# Editing a nanobody against a Termititenax response regulator

The target, a two-component system response regulator from Termititenax, possibly a single domain of it: MAHKIFIIDDEKSILFLSKAILVTAGYSVSTESDSTRAYQAVLNAKPDLILMDIAMPEVNGIELARNIRANPTLKDTHIFALTGMPELINEHNRIYFEKIIIKPFHMDSLLAELKNFFAGQIVAAYAEKK

The starting binder, a nanobody numbered sequentially rather than by an antibody scheme: QVKLQESGGGLVQPGESLTLSCAVSVRYFTISDWGWYRQAPGKQREMVASIYSRGITHYLDSVKGRFTVSRDNTKNTVKLQMNSLKPEDTAIYYCNAALQPEVIITFYWGQGTQVTVSS

The site spans the target's Ile89 to Phe105, including a helix around Arg94 and a strand from Lys99 to Ile102, plus nearby helical residues such as Glu113. The binder's CDR3 pairs with that strand, while CDR1, CDR2 and framework residues meet the target's Glu91, Arg94 and Ile95. All structures and outcomes here are computed, and none is confirmed by experiment. Edited residues always belong to the binder.

## Trial 1: valine in place of Leu99

Problem: Leu99, in CDR3, makes no steady target contact. Does valine help or harm predicted binding?

Solution: It helps, and the variant becomes the working design. Valine makes no steady contact either, so any benefit is presumably indirect.

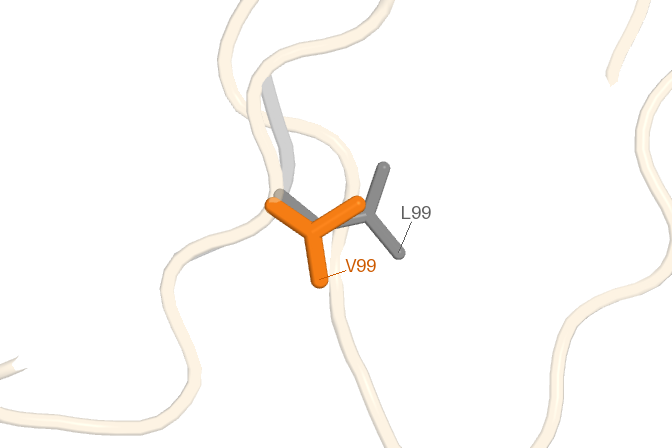
Valine in place of Leu99, with the old side chain gray and the new orange; target residues, blue in close-ups, are too distant to appear. Here and below, any dashes link polar atoms that lie close in one sampled model; a bond that most other predictions lack is treated as absent in the text.

## Trial 2: asparagine in place of Asp33, threonine in place of Ile105

Problem: Asp33, in CDR1, forms a salt bridge with target Arg94. Ile105, in CDR3, pairs backbones with target Ile100 and rests against Ile100 and Ile102. How should the variant rank against the working design?

Solution: Below it, by prediction. Asn33 offers only a hydrogen bond, Thr105 loses target Ile102, and binder Phe107 loses target Ile89. Reduced charge pairing or hydrophobic contact could be responsible.

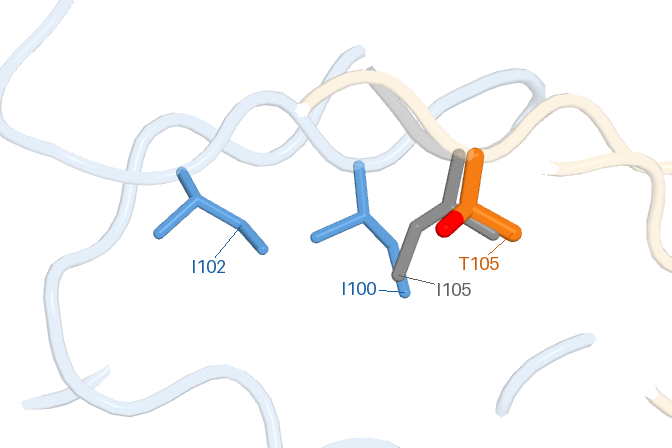
Threonine in place of Ile105, with target Ile100 and Ile102.

## Trial 3: tyrosine in place of Ile105, aspartate in place of Thr106

Problem: Ile105 lies on target Ile100 and Ile102, while Thr106 touches and hydrogen-bonds to target Lys99. Do these edits improve or worsen predicted binding?

Solution: They worsen it greatly, leaving no reliable pose. Aspartate might seem suited to lysine, but both edits remove β-branched residues, which generally favor strand geometry.

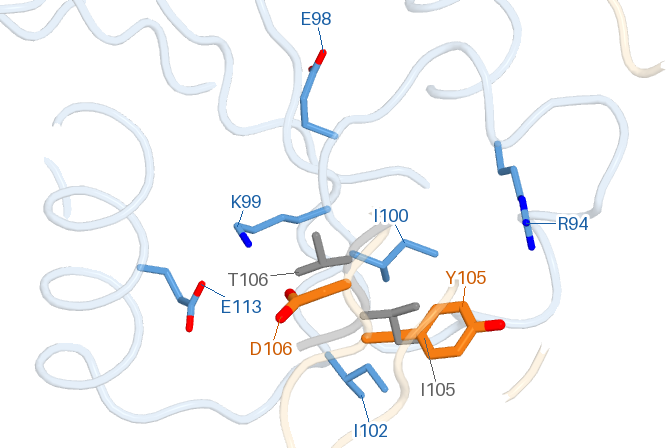
Tyrosine in place of Ile105 and aspartate in place of Thr106, with target Lys99, Ile100 and Ile102.

## Trial 4: tyrosine in place of Ser50, glutamate in place of Thr106

Problem: Ser50, in CDR2, grazes target Glu91, and Thr106 hydrogen-bonds to target Lys99. Does this pair help or harm predicted binding?

Solution: It harms it severely, and the binder cannot be placed with confidence. Tyrosine may crowd the interface, or glutamate may unsettle the strand.

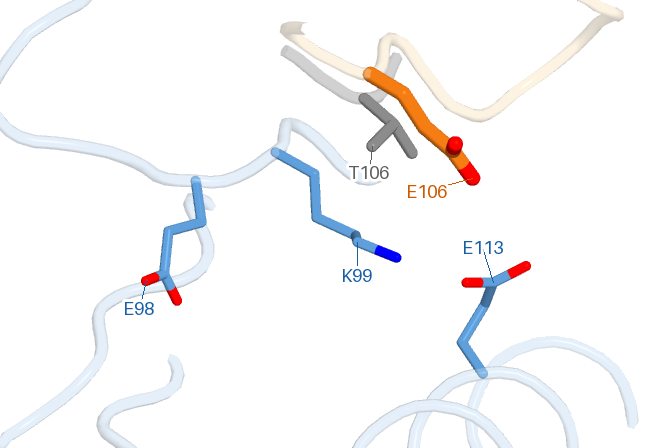
Glutamate in place of Thr106, with target Glu98, Lys99 and Glu113.

## Trial 5: arginine in place of Ser53, glycine in place of Glu102

Problem: Neither Ser53 in CDR2 nor Glu102 in CDR3 steadily touches the target. Where should the variant rank?

Solution: Above the working design in predicted binding, so both edits stay. Neither new residue makes steady contact, and binder Asp33 loses its salt bridge to target Arg94. The contacts do not explain the gain.

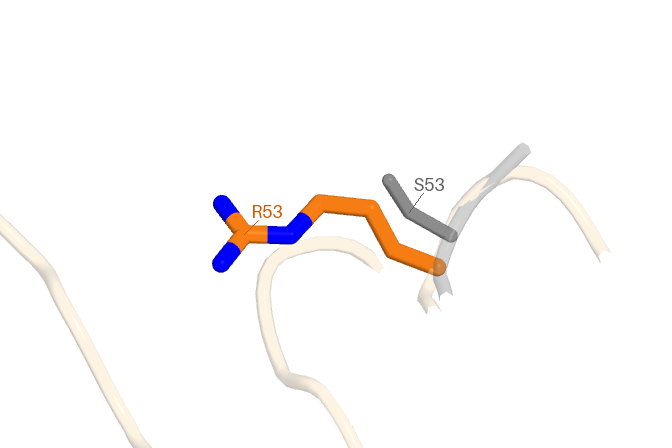
Arginine in place of Ser53, with no target residue near enough to draw.

## Trial 6: tryptophan in place of Asn96, asparagine in place of Phe107

Problem: In CDR3, Asn96 hydrogen-bonds to target Arg94. Phe107 nestles among target Arg94, Phe97, Glu98 and Ile100, pairing backbones with Glu98. Is modelled binding improved or worsened?

Solution: Worsened. Trp96 leans on Arg94 without the hydrogen bond. Asn107 keeps the backbone pairing and bonds to the backbone of Phe97, but the ring's packing is gone, a plausible cost in this partly hydrophobic pocket.

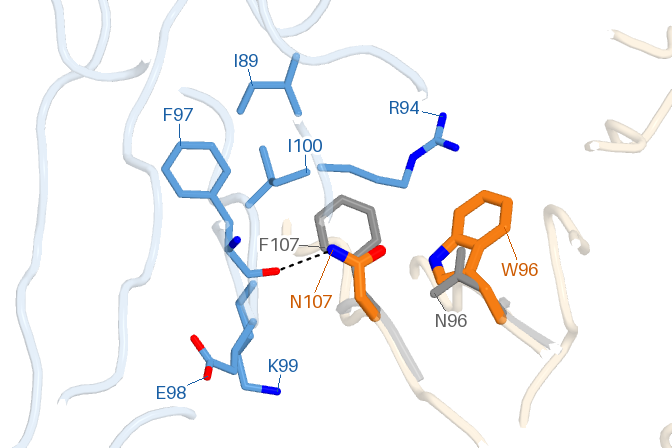
Tryptophan in place of Asn96 and asparagine in place of Phe107, with target Arg94, Phe97 and Ile100.

## Trial 7: histidine in place of Val103, phenylalanine in place of Ile105

Problem: Val103, in CDR3, pairs backbones with target Ile102. Ile105 does so with target Ile100 and touches both isoleucines. Do the rings help or harm predicted binding?

Solution: They harm it greatly. All those contacts persist, leaving the drop unexplained, though bulky rings may fit the paired strands less well than β-branched side chains.

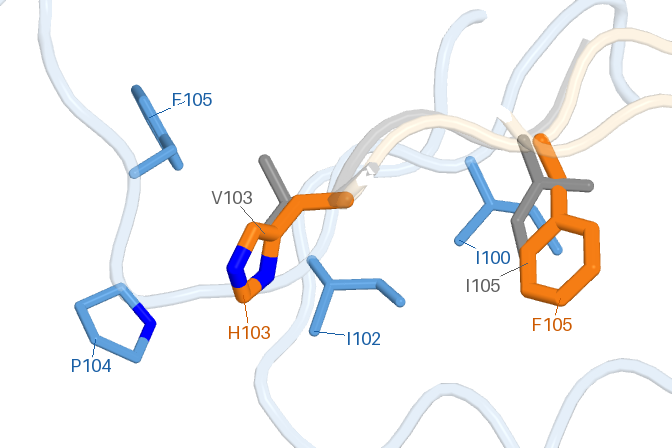
Histidine in place of Val103 and phenylalanine in place of Ile105, with target Ile100 and Ile102.

## Trial 8: valine in place of Thr106, glutamine in place of Phe107

Problem: Thr106 hydrogen-bonds to target Lys99, and Phe107 fills the pocket by target Phe97. How should this variant rank?

Solution: Far below the working design, with no dependable pose predicted. Valine keeps threonine's shape but lacks its hydroxyl, while glutamine replaces a hydrophobic ring with a polar chain. Either loss could matter.

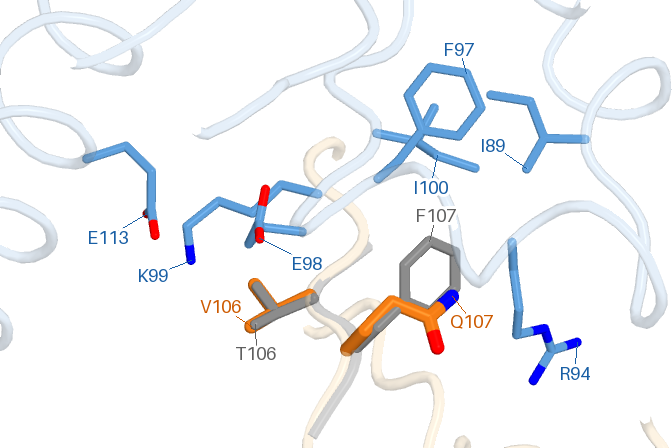
Valine in place of Thr106 and glutamine in place of Phe107, laid onto the earlier design's pose, with target Phe97, Lys99 and Ile100.

## Trial 9: threonine in place of Ile56, aspartate in place of Pro101

Problem: Ile56 in CDR2 and Pro101 in CDR3 have no lasting target contact. Do these edits improve or worsen predicted binding?

Solution: They improve it, and both are carried forward. The new residues also lack steady contacts; perhaps polar side chains suit these loop positions.

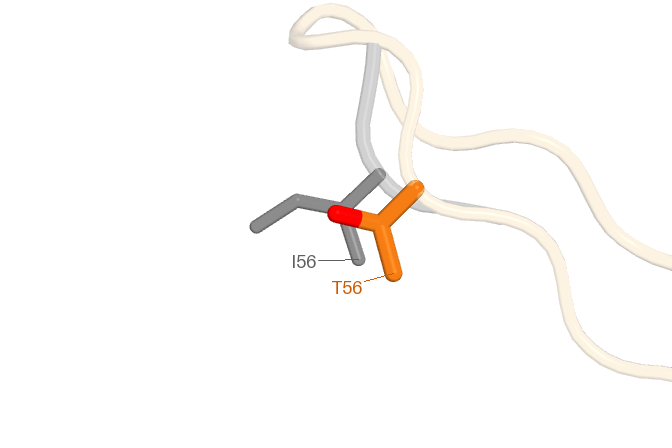
Threonine in place of Ile56, with no target residue within drawing range.

## Trial 10: leucine in place of Phe29, phenylalanine in place of Tyr52

Problem: Phe29, in CDR1, has no steady contact, while Tyr52, in CDR2, hydrogen-bonds to target Glu91. Does the pair help or harm modelled binding?

Solution: It helps, and joins the working design. Leu29 makes no steady contact and Phe52 only brushes Glu91. However, binder His58 now hydrogen-bonds to Glu91, and binder Asp33 regains its salt bridge with target Arg94, which may outweigh the lost bond.

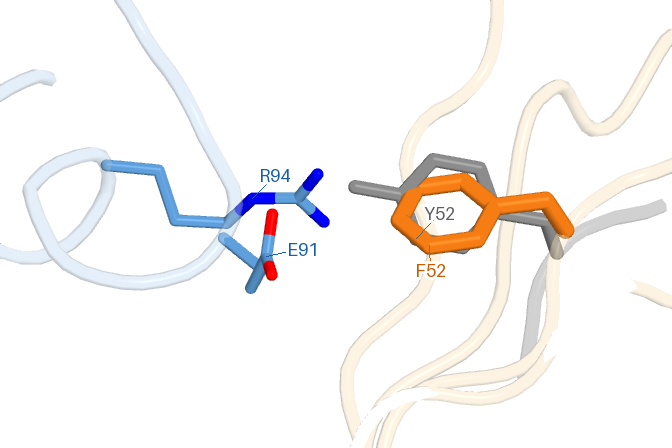
Phenylalanine in place of Tyr52, with target Glu91 and Arg94.

## Trial 11: aspartate in place of Ser50

Problem: Ser50 now sits against target Glu91. Where should the aspartate variant rank?

Solution: Below the working design, as computed. Asp50 still touches Glu91, and binder Tyr37 gains packing there, but adjacent negative charges probably repel.

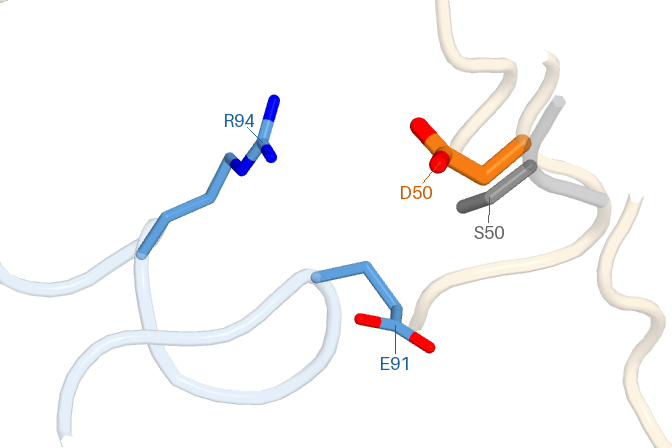
Aspartate in place of Ser50, with target Glu91 and Arg94.

## Trial 12: aspartate in place of Asn96, isoleucine in place of Phe107

Problem: Asn96 hydrogen-bonds to target Arg94, and Phe107 contacts target Ile89, Arg94, Phe97 and Ile100. Is predicted binding improved or worsened?

Solution: Greatly worsened, although Asp96 forms a salt bridge with Arg94. Ile107 keeps its backbone bond to target Glu98 and touches Arg94, but misses Ile89, Phe97 and Ile100. The underfilled pocket is a likely cause, though neither edit is tested alone.

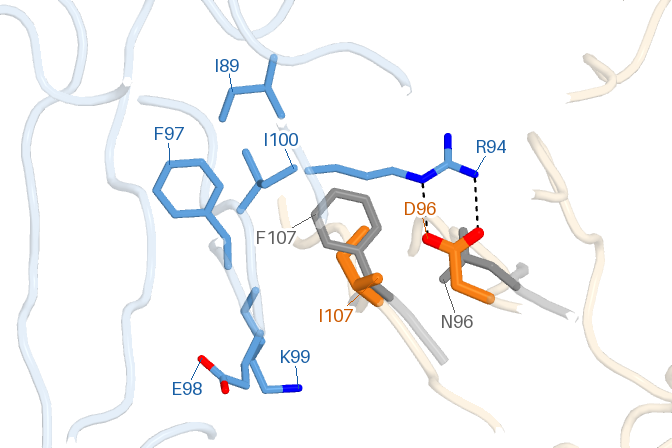
Aspartate in place of Asn96 and isoleucine in place of Phe107, with target Ile89, Arg94, Phe97 and Ile100.

## Trial 13: valine in place of Ile104

Problem: Ile104, in CDR3, rests on target Glu113. Does valine help or harm predicted binding?

Solution: Neither, really, so Ile104 stays. Valine keeps the contact and the β-branch, suggesting that the extra carbon matters little.

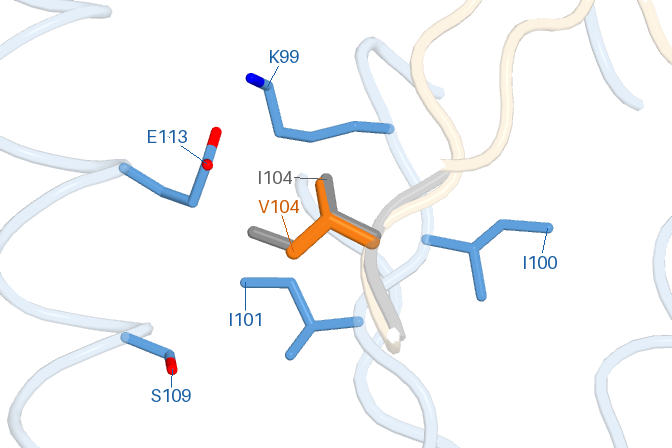
Valine in place of Ile104, with target Lys99, Ile101 and Glu113.

## Trial 14: threonine in place of Asp33

Problem: Asp33 forms a salt bridge with target Arg94. How should the threonine variant rank?

Solution: Below the working design in predicted binding. Neutral Thr33 scarcely reaches Arg94. A negative charge seems useful here, although trial 5 shows that a design can improve while losing the bridge.

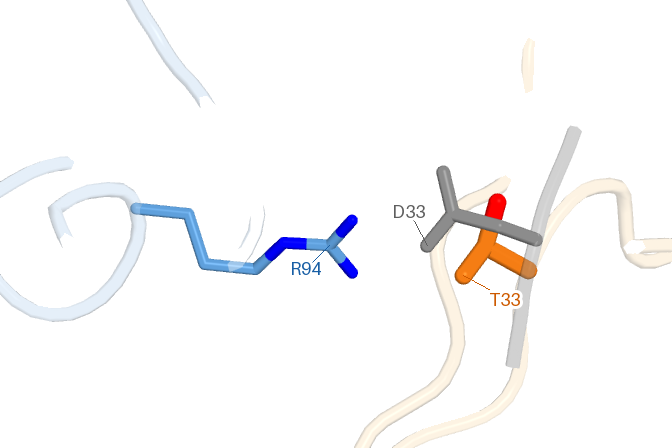
Threonine in place of Asp33, with target Arg94.

## Trial 15: tyrosine in place of Ile105, arginine in place of Phe107

Problem: Ile105 covers target Ile100 and Ile102, and Phe107 occupies the pocket beside target Arg94. Do these edits improve or worsen predicted binding?

Solution: They worsen it sharply, and no trustworthy pose emerges. Arginine would bring positive charge near Arg94, while tyrosine may be too bulky for the strand.

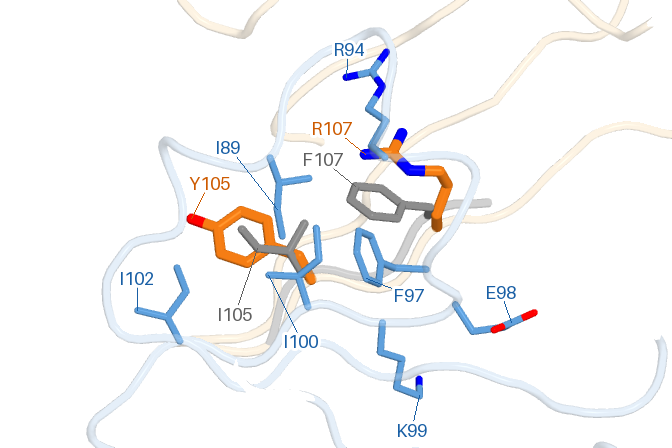
Tyrosine in place of Ile105 and arginine in place of Phe107, with target Arg94, Phe97, Ile100 and Ile102.

## The final design

The best design overall comes from trial 10: QVKLQESGGGLVQPGESLTLSCAVSVRYLTISDWGWYRQAPGKQREMVASIFRRGTTHYLDSVKGRFTVSRDNTKNTVKLQMNSLKPEDTAIYYCNAAVQDGVIITFYWGQGTQVTVSS

It carries Leu29, Phe52, Arg53, Thr56, Val99, Asp101 and Gly102. Its interface is confidently modelled, and its predicted binding is far better than the starting binder's.

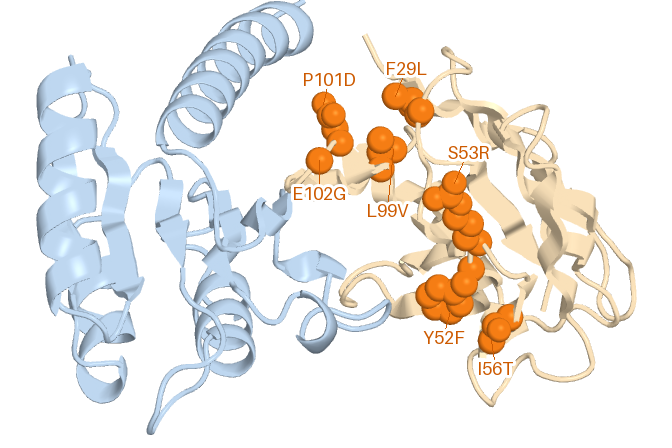
The final complex, with the target pale blue, the binder pale orange and the changed side chains as orange spheres.

## What this target wants from a binder

The predictions favor a CDR3 that pairs backbones with target Glu98, Ile100 and Ile102. On the binder, that means branched hydrophobic residues at 103 and 105, isoleucine or valine at 104, threonine at 106 for target Lys99, and phenylalanine at 107 for the pocket of target Ile89, Arg94, Phe97 and Ile100. Apart from position 104, this evidence comes from paired edits, so individual contributions remain uncertain.

They also favor binder Asp33 and Asn96 facing target Arg94, and a small, uncharged residue at binder position 50 beside target Glu91. Framework Tyr37, Gln44 and Trp109 cover target Ile95, while binder Met47 and His58 meet Glu91, though none of these is varied.

The predicted gains come from positions with little or no direct contact, apart from binder Tyr52, whose hydroxyl appears dispensable. Edits to avoid, on these predictions, are rings at binder positions 103 and 105, replacing Thr106 or Phe107, neutralizing Asp33, and adding an acid at position 50.